# Editing a nanobody against a *Duganella guangzhouensis* YCII-related domain-containing protein

Target sequence: MTRVTFLARRSVMPTTKYVLFYKPDPAAFPKAGALFPSHVAHFSAFREQGRLISFGAFADLVGHGSMGIFPSKADAEEFVKNDPFVKEGIVATHEIREWTDSVG

Starting nanobody, numbered sequentially along the chain: QVQLVESGGGSVQPGESLRLSCQASGRSVRWMTVAWYRQAPGKQRELVARIMFLDITEYGDSAWGRFTISRDNTRNTVYLQMTSLNVEDTAVYYCNGLPASDDDPTKVVDYWGRGTQVTVSS

In silico complex, binder last:
């Protein structure tokens, strides 16, 4: 009994993820709606390939932006490089932070 | 091709209300940022109100507290409800839309309506 409980805890190990933060440029934000279908196609392709874990917007989208969670830094970097929101200047700045996912 | 047609302009007295409509054709307004601008004689065109992605709105200084922009996706129309009108609101009001390009869905182009006159006079 206690051995099985101990092994179950050992089998749940933290993993390393990469969190991409987007901050929009308020002056360019009027373009976001028109380009949203292209942005969806971009993150949907990444998700289908297993290269994106989650992507979403903060409630205060203009002030706080959006974020995505990636399995590798390379996936996050390639996502930024080819994102229509970045290419068309809707994203003013971005940041990728390494993140220890304590629950898996 | 996107077309934007304004309506609802006219002559009113100070303190009265008008509702302007901008009806789009050729493209849904759901994904499109739509804005109302105005230009009075001898003045620069100025932003009145804008409705953007997720119905996030922005208002120019001239609209402060008096005007409300809204979107009706079923009628493919954006409205500007104007209340407490005064003489300084006299202008041609233009609808502007920012759809994706027909040729490249990763590019944004802009379209303008022909305008609707609003005249506020005693």
């Amino acid at each position: 009994m206690t051995r099985v409980t101990f092994l179950a805890r050992r089998s749940v190990m933290p993993t390393t993820k990469y969190v991409l933060f987007y901050k929009p440029d308020p002056a360019a934000f009027p373009k976001a709606g028109a380009l949203f279908p292209s942005h969806v196609a971009h993150f949907s392709a990444f998700r289908e390939q297993g290269r994106l874990i989650s992507f979403g917007a903060f409630a205060d989208l203009v002030g706080h932006g959006s974020m995505g969670i990636f399995p590798s830094k390379a996936d996050a970097e390639e996502f930024v490089k080819n994102d229509p929101f970045v290419k068309e200047g809707i994203v003013a700045t971005h940041e990728i932070r390494e993140w220890t996912d304590s629950v898996g | 091709q996107v077309q934007l047609v304004e309506s609802g302009g006219g002559s009113v007295q100070p303190g009265e209300s008008l509702r302007l409509s901008c009806q789009a054709s050729g493209r849904s307004v759901r994904w499109m940022t739509v804005a109302w601008y105005r230009q009075a004689p001898g003045k620069q065109r100025e932003l009145v109100a804008r409705i953007m992605f997720l119905d996030i709105t922005e208002y120019g200084d001239s609209a402060w507290g008096r005007f409300t922009i809204s979107r009706d996706n079923t009628r493919n129309t954006v409205y500007l409800q104007m209340t407490s009108l005064n003489v300084e609101d006299t202008a041609v009001y233009y609808c502007n839309g920012l759809p994706a390009s027909d040729d490249d869905p990763t590019k944004v182009v802009d379209y303008w309506g022909r305008g609707t006159q609003v005249t506020v006079s005693s």

All structures and outcomes here are computational predictions, and none has been checked by experiment.

## Trial 1: Phe53Met, Pro99Ile and Thr106Arg

The starting design is the first parent. Its CDR2 residue Phe53 rests against target Phe29, Ala32, Gly33, Phe36 and Leu61, while in CDR3 Pro99 grazes target Ala34 and Thr106 meets target Pro84.

Predicted affinity is essentially unchanged, and the parent stays. Met53 keeps its neighbours except Leu61, suggesting that this nonpolar patch does not require a ring. Ile99 remains peripheral, and binder Ala100 loses contact with Ala34. Arg106 still meets Pro84 but brings a like charge near target Lys87.

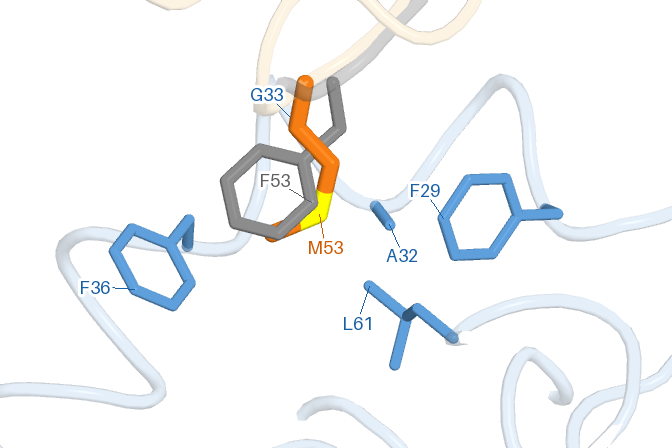
Phe53Met beside target Phe29, Ala32, Gly33, Phe36 and Leu61, with the old side chain gray, the new one orange and target residues blue. Only one of the repeated predictions is pictured each time, with dashes for its possible hydrogen bonds; the text goes by what most predictions agree on, which may be fewer bonds.

## Trial 2: Trp31Phe, Arg50Lys and Pro99Arg

Trp31 in CDR1 lies against target Phe36 and Pro37 and forms a backbone-to-backbone hydrogen bond with target Ala34. Arg50 in CDR2 contacts target Pro30, and Pro99 skims Ala34.

Computed binding goes down, so the edits are dropped. The variant cannot be placed reliably on the target. A smaller ring at 31 may cover Phe36 and Pro37 less well, though either other edit could be responsible.

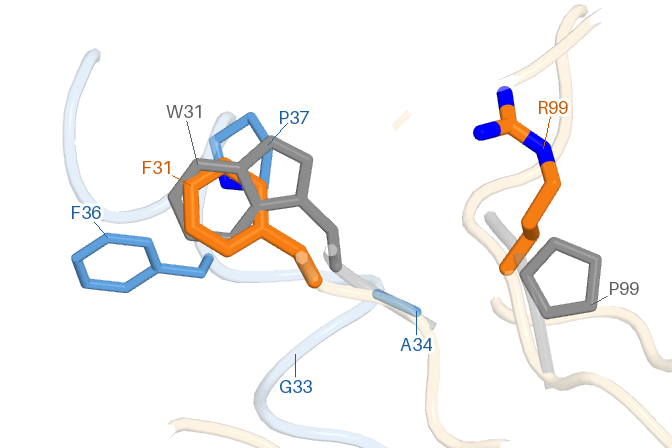
Trp31Phe and Pro99Arg with target Gly33, Ala34, Phe36 and Pro37.

## Trial 3: Arg50Phe, Thr106Phe and Lys107Arg

Arg50 and Thr106 contact target Pro30 and Pro84, respectively, and Lys107 in CDR3 forms a salt bridge with target Glu88.

This combination is predicted to diminish binding greatly and is discarded. Its position on the target is uncertain. Arginine preserves the charge at 107, so the cause may be its different shape or the rigid rings introduced at 50 and 106.

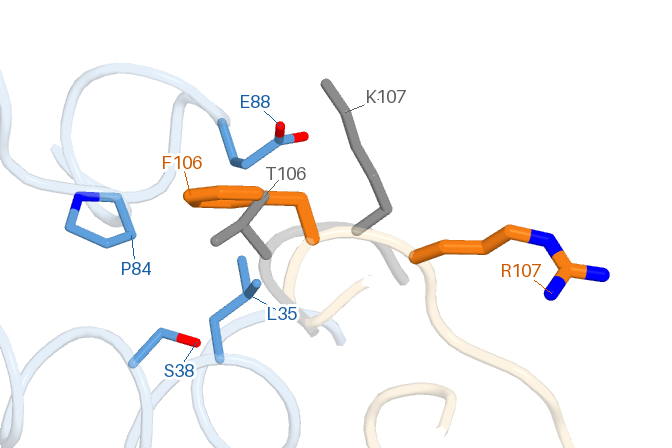
Thr106Phe and Lys107Arg with target Leu35, Ser38, Pro84 and Glu88.

## Trial 4: Leu54Pro, Ala100Leu and Pro105Arg

Leu54 in CDR2 brushes target Leu61. In CDR3, Ala100 sits against target Ala34, and the backbone of Pro105 hydrogen-bonds to target Ser38.

The variant ranks far worse, leaving the parent in place. No dependable binding geometry emerges. Proline restricts the backbone, so adding one to CDR2 and removing one from CDR3 could reshape both loops, and Leu100 may crowd Ala34.

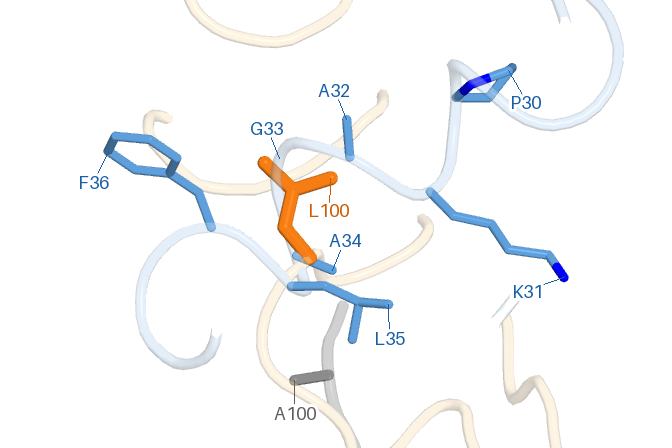
Ala100Leu, superimposed on the parent's pose, beside target Pro30 through Phe36.

## Trial 5: Ile56Phe and Val108Ile

Ile56 in CDR2 touches target Phe29 and Val62. Val108 in CDR3 nestles against Lys31, Ala34 and Leu35 in a target helix.

Predicted affinity falls steeply, and neither edit is kept. The complex is too uncertain for its contacts to be read. Both edits add bulk while staying hydrophobic, which suggests limited room at one or both sites.

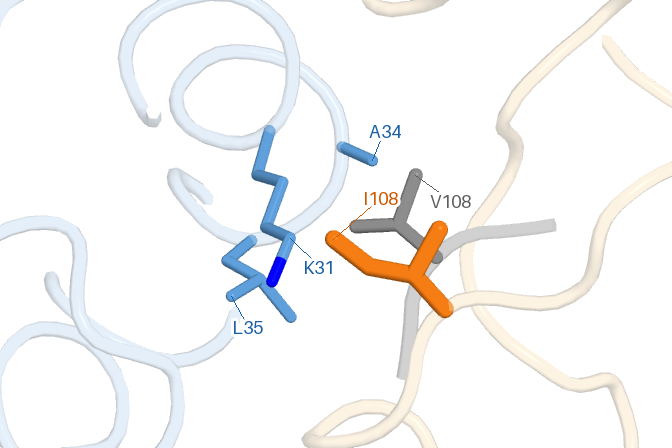
Val108Ile with target Lys31, Ala34 and Leu35.

## Trial 6: Phe53Leu, Asp103Arg and Thr106Glu

Phe53 occupies the target's nonpolar patch of Phe29, Ala32, Gly33, Phe36 and Leu61. Asp103 in CDR3 has no consistent partner, and Thr106 meets target Pro84.

The edits are predicted to boost binding, and this variant becomes the parent. Leu53 retains the patch apart from Leu61, and Arg103 finds no lasting contact. Glu106 keeps Pro84 and adds a salt bridge to target Lys87. That charge pairing is a plausible source of the gain, although it is not tested alone.

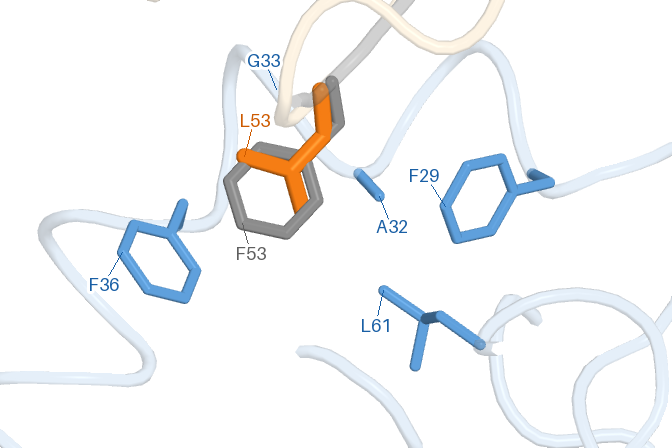
Phe53Leu with target Phe29, Ala32, Gly33, Phe36 and Leu61.

## Trial 7: Trp31Asp, Ile56Met and Ala100Leu

Trp31 covers target Phe36 and Pro37 and shares a backbone hydrogen bond with target Ala34, which Ala100 also touches. In this parent, Ile56 contacts target Phe29, Leu61 and Val62.

Computed binding drops sharply, and the parent stands. With no trustworthy placement, the reason is conjecture. Aspartate puts a small charged group where a broad ring covered nonpolar surface, and Leu100 may again be too bulky.

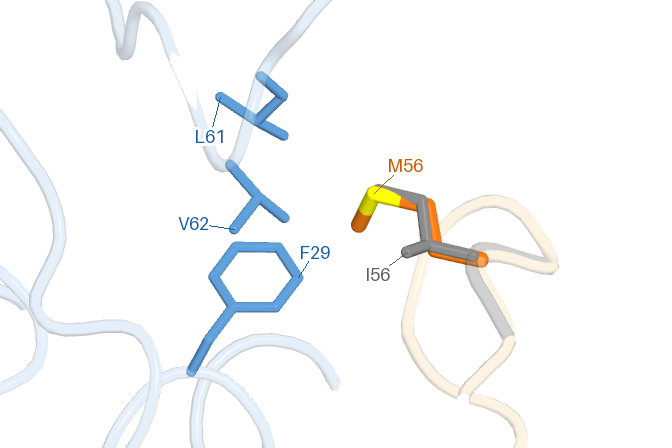
Ile56Met, superimposed on the parent's pose, with target Phe29, Leu61 and Val62.

## Trial 8: Leu53Thr and Glu106Asp

Leu53 lies against target Phe29, Ala32, Gly33 and Phe36, while Glu106 contacts target Pro84 and pairs with target Lys87.

The variant is predicted to bind much worse and is set aside. Its docking is unresolved, but both side chains are shorter. Threonine may underfill the nonpolar patch while bringing a hydroxyl to it, and aspartate may fall short of Lys87.

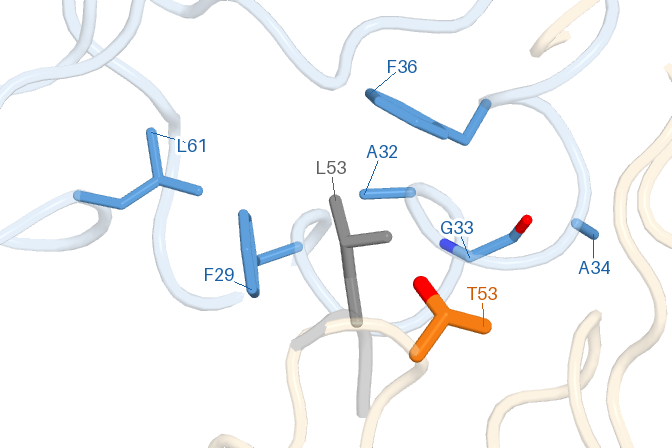
Leu53Thr, superimposed on the parent's pose, with target Phe29, Ala32, Gly33, Ala34, Phe36 and Leu61.

## Trial 9: Ser28Thr, Arg30Glu and Pro99Ala

The CDR1 residues Ser28 and Arg30 make no persistent contact with the target, and Pro99 only grazes target Ala34.

Predicted affinity rises, and all three edits pass into the new parent. Thr28 and Glu30 likewise lack stable partners, Ala99 stays marginal, and binder Ala100 loosens its contact with Ala34. The contacts do not explain the gain, which might come from loop shape or overall charge.

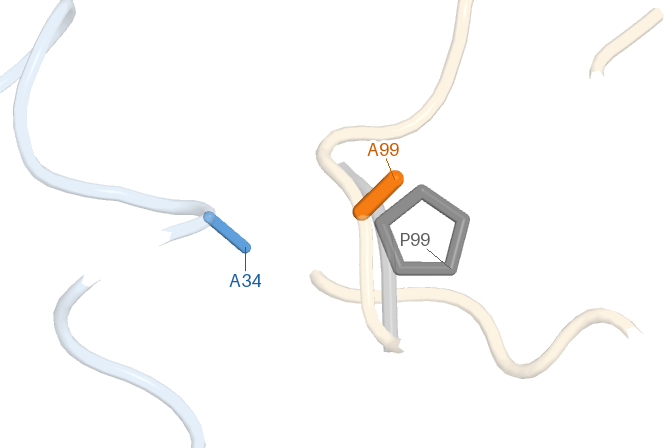
Pro99Ala beside target Ala34.

## Trial 10: Leu53Tyr and Ala100Gln

Leu53 now contacts target Ala32, Gly33 and Phe36, and Ala100 just reaches target Ala34.

The pair ranks much worse and is not retained. Yet Tyr53 adds target Phe29 and Leu61 to its neighbours, and Gln100 hydrogen-bonds to target Ser38, so extra contacts need not improve a prediction. Since phenylalanine is accommodated at 53 in the starting design, tyrosine's hydroxyl may be the liability, or glutamine may fit poorly at 100.

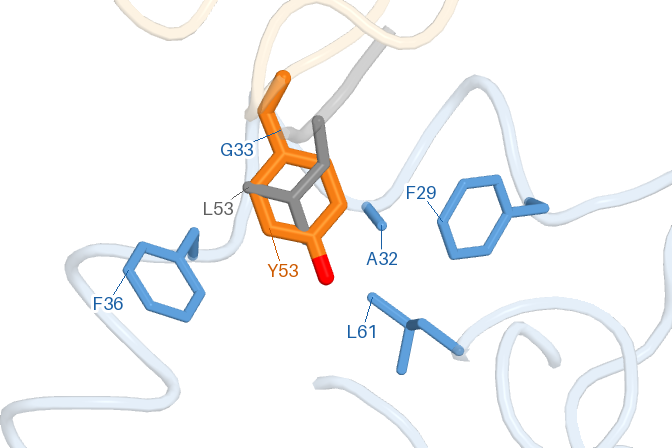
Leu53Tyr with target Phe29, Ala32, Gly33, Phe36 and Leu61.

## Trial 11: Met52Asp, Pro105Leu and Glu106Tyr

Met52 in CDR2 leans on target Phe29 and Pro30. The Pro105 backbone bonds to target Ser38, and Glu106 engages target Pro84 and Lys87.

Computed binding goes down markedly, so the parent remains. No credible arrangement of the complex is found. Each edit could contribute: Asp52 brings charge to nonpolar surface, Leu105 relaxes a loop constraint, and Tyr106 cannot form the salt bridge.

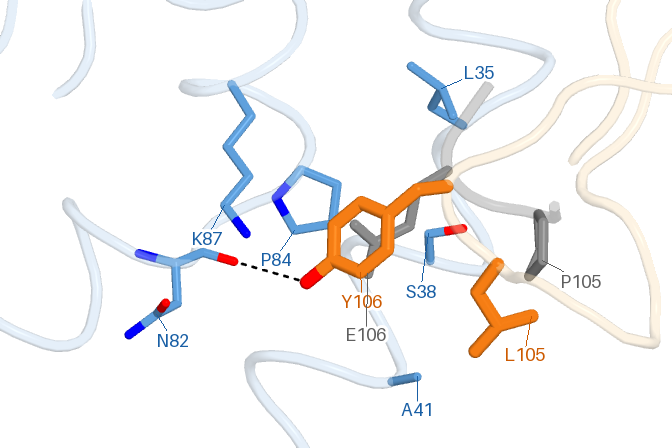
Glu106Tyr and Pro105Leu with target Leu35, Ser38, Ala41, Asn82, Pro84 and Lys87.

## Trial 12: Leu53Tyr, Leu54Met and Ala99Lys

Leu53 sits against target Ala32, Gly33 and Phe36. Leu54 and Ala99 lightly touch target Leu61 and Ala34, respectively.

Predicted affinity falls substantially, and the edits are abandoned. Tyr53 trades Ala32 for Leu61, while Met54 and Lys99 remain peripheral. Binder Trp31 loses its backbone hydrogen bond to Ala34. Tyrosine, shared with trial 10, may be displacing the nanobody from this helix, although it is never tried alone.

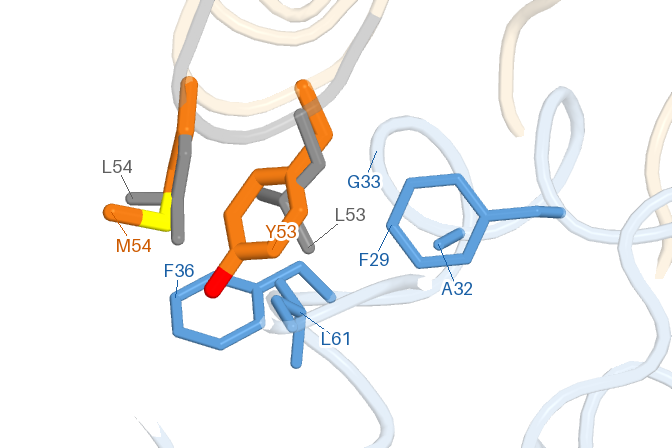
Leu53Tyr and Leu54Met with target Phe29, Ala32, Gly33, Phe36 and Leu61.

## Trial 13: Glu106Asp and Lys107Trp

Glu106 contacts target Pro84 and forms a salt bridge with target Lys87, while Lys107 forms one with target Glu88.

These edits are predicted to diminish binding severely and go no further. The nanobody's placement is unreliable. Tryptophan removes the positive charge facing Glu88 and aspartate shortens the reach toward Lys87, so both pairings may be lost.

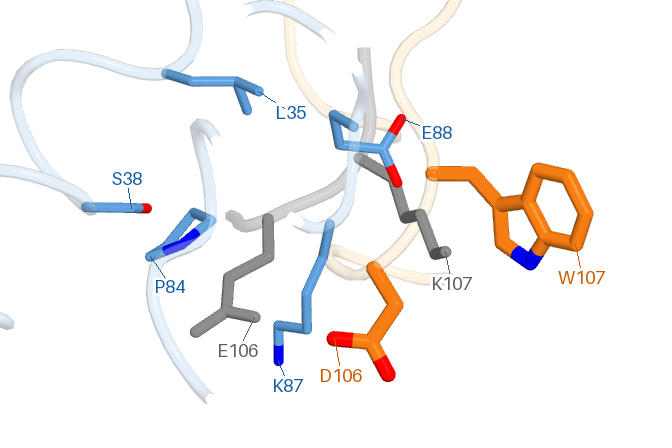
Glu106Asp and Lys107Trp, superimposed on the parent's pose, with target Leu35, Ser38, Pro84, Lys87 and Glu88.

## Trial 14: Ala100Gly and Val108Ile

Ala100 skims target Ala34, and Val108 fits against target Lys31, Ala34 and Leu35.

The variant is predicted to bind worse, and the parent is kept. Gly100 and Ile108 have the same neighbours as their predecessors. However, binder Pro105 loses its hydrogen bond to target Ser38, and binder Glu106 gains contacts with Leu35 and Ser38. CDR3 appears to shift, perhaps through glycine's flexibility or isoleucine's extra bulk.

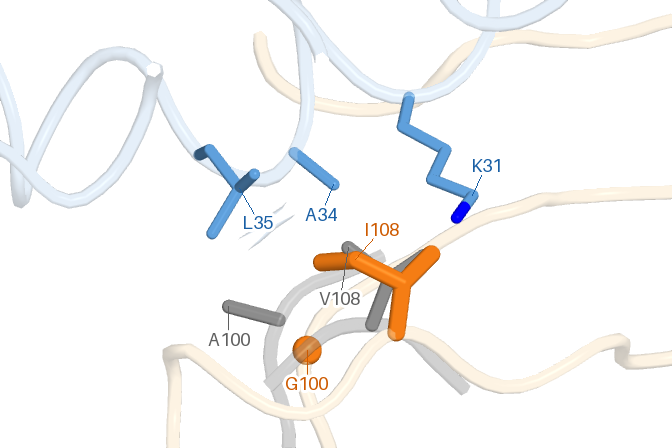
Val108Ile and Ala100Gly with target Lys31, Ala34 and Leu35.

## Trial 15: Thr33Val and Pro105His

Thr33 in CDR1 touches target Pro30 and hydrogen-bonds to its backbone. Pro105 bonds through its own backbone to target Ser38.

This variant ranks far below the parent and is discarded. Its binding mode is undetermined. Valine resembles threonine in shape but lacks the hydroxyl for that bond, and histidine may loosen the loop near Ser38.

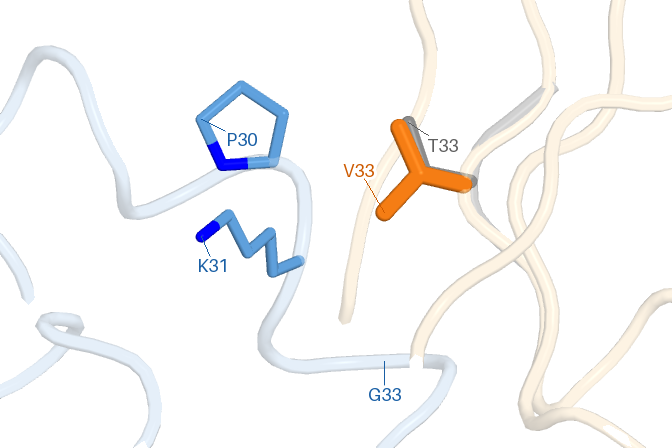
Thr33Val, superimposed on the parent's pose, with target Pro30, Lys31 and Gly33.

## Trial 16: Leu54Phe and Leu98Ile

Leu54 makes only glancing contact with target Leu61, and Leu98 in CDR3 rests against target Pro30.

Computed binding goes up, and both edits are kept. Phe54 settles against target Phe36 and Leu61, Ile98 retains Pro30, and binder Val108 loses contact with target Ala34. The ring probably helps by covering nonpolar surface that leucine scarcely reaches, though Ile98 may also contribute.

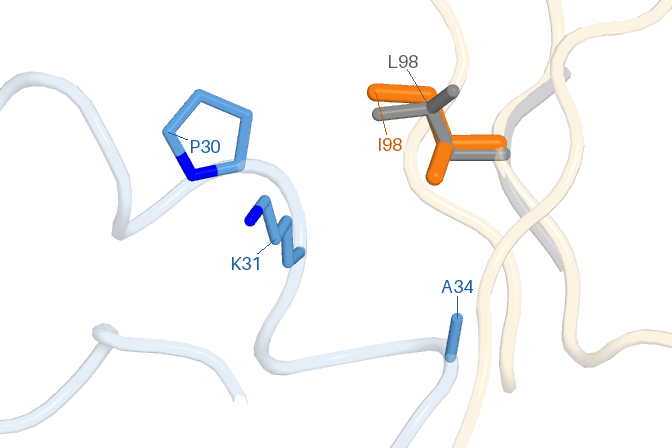
Leu98Ile with target Pro30, Lys31 and Ala34.

## The final design and the target's preferences

The best design overall comes from trial 16: QVQLVESGGGSVQPGESLRLSCQASGRTVEWMTVAWYRQAPGKQRELVARIMLFDITEYGDSAWGRFTISRDNTRNTVYLQMTSLNVEDTAVYYCNGIAASDRDPEKVVDYWGRGTQVTVSS

It carries Ser28Thr, Arg30Glu, Phe53Leu, Leu54Phe, Leu98Ile, Pro99Ala, Asp103Arg and Thr106Glu. It is predicted to bind far better than the starting design, and its interface is modelled with confidence.

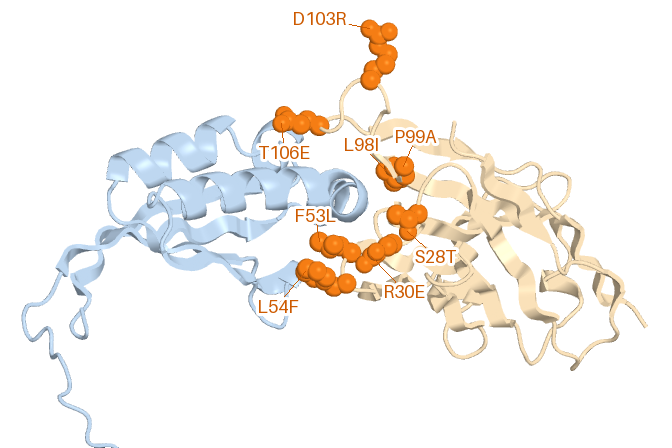
The whole final complex, with the target pale blue, the binder pale orange and side chains that differ from the start as orange spheres.

Because edits always come in groups, preferences at single positions are inferences. The predictions favor hydrophobic cover of the target's helical surface from Phe29 to Pro37, together with Leu61 and Val62. On the binder, this means a broad ring at Trp31, an aromatic at Phe54, and suitably sized aliphatic side chains at Met52, Leu53, Ile56, Ile98 and Val108. Arg50 stays against target Pro30, while hydrogen bonds run from the Thr33 hydroxyl to Pro30 and from the Trp31 and Pro105 backbones to target Ala34 and Ser38. The predictions also favor complementary charges with enough reach, with binder Glu106 facing target Lys87 and binder Lys107 facing target Glu88.

Choices to avoid, judging by the lower-ranked variants, include aspartate at binder positions 31, 52 or 106, aromatics at 106 or 107, hydroxyl-bearing residues at 53, and positive charge at 99. The predictions also disfavor enlarging Ile56 or Val108 and replacing Ala100 or Pro105.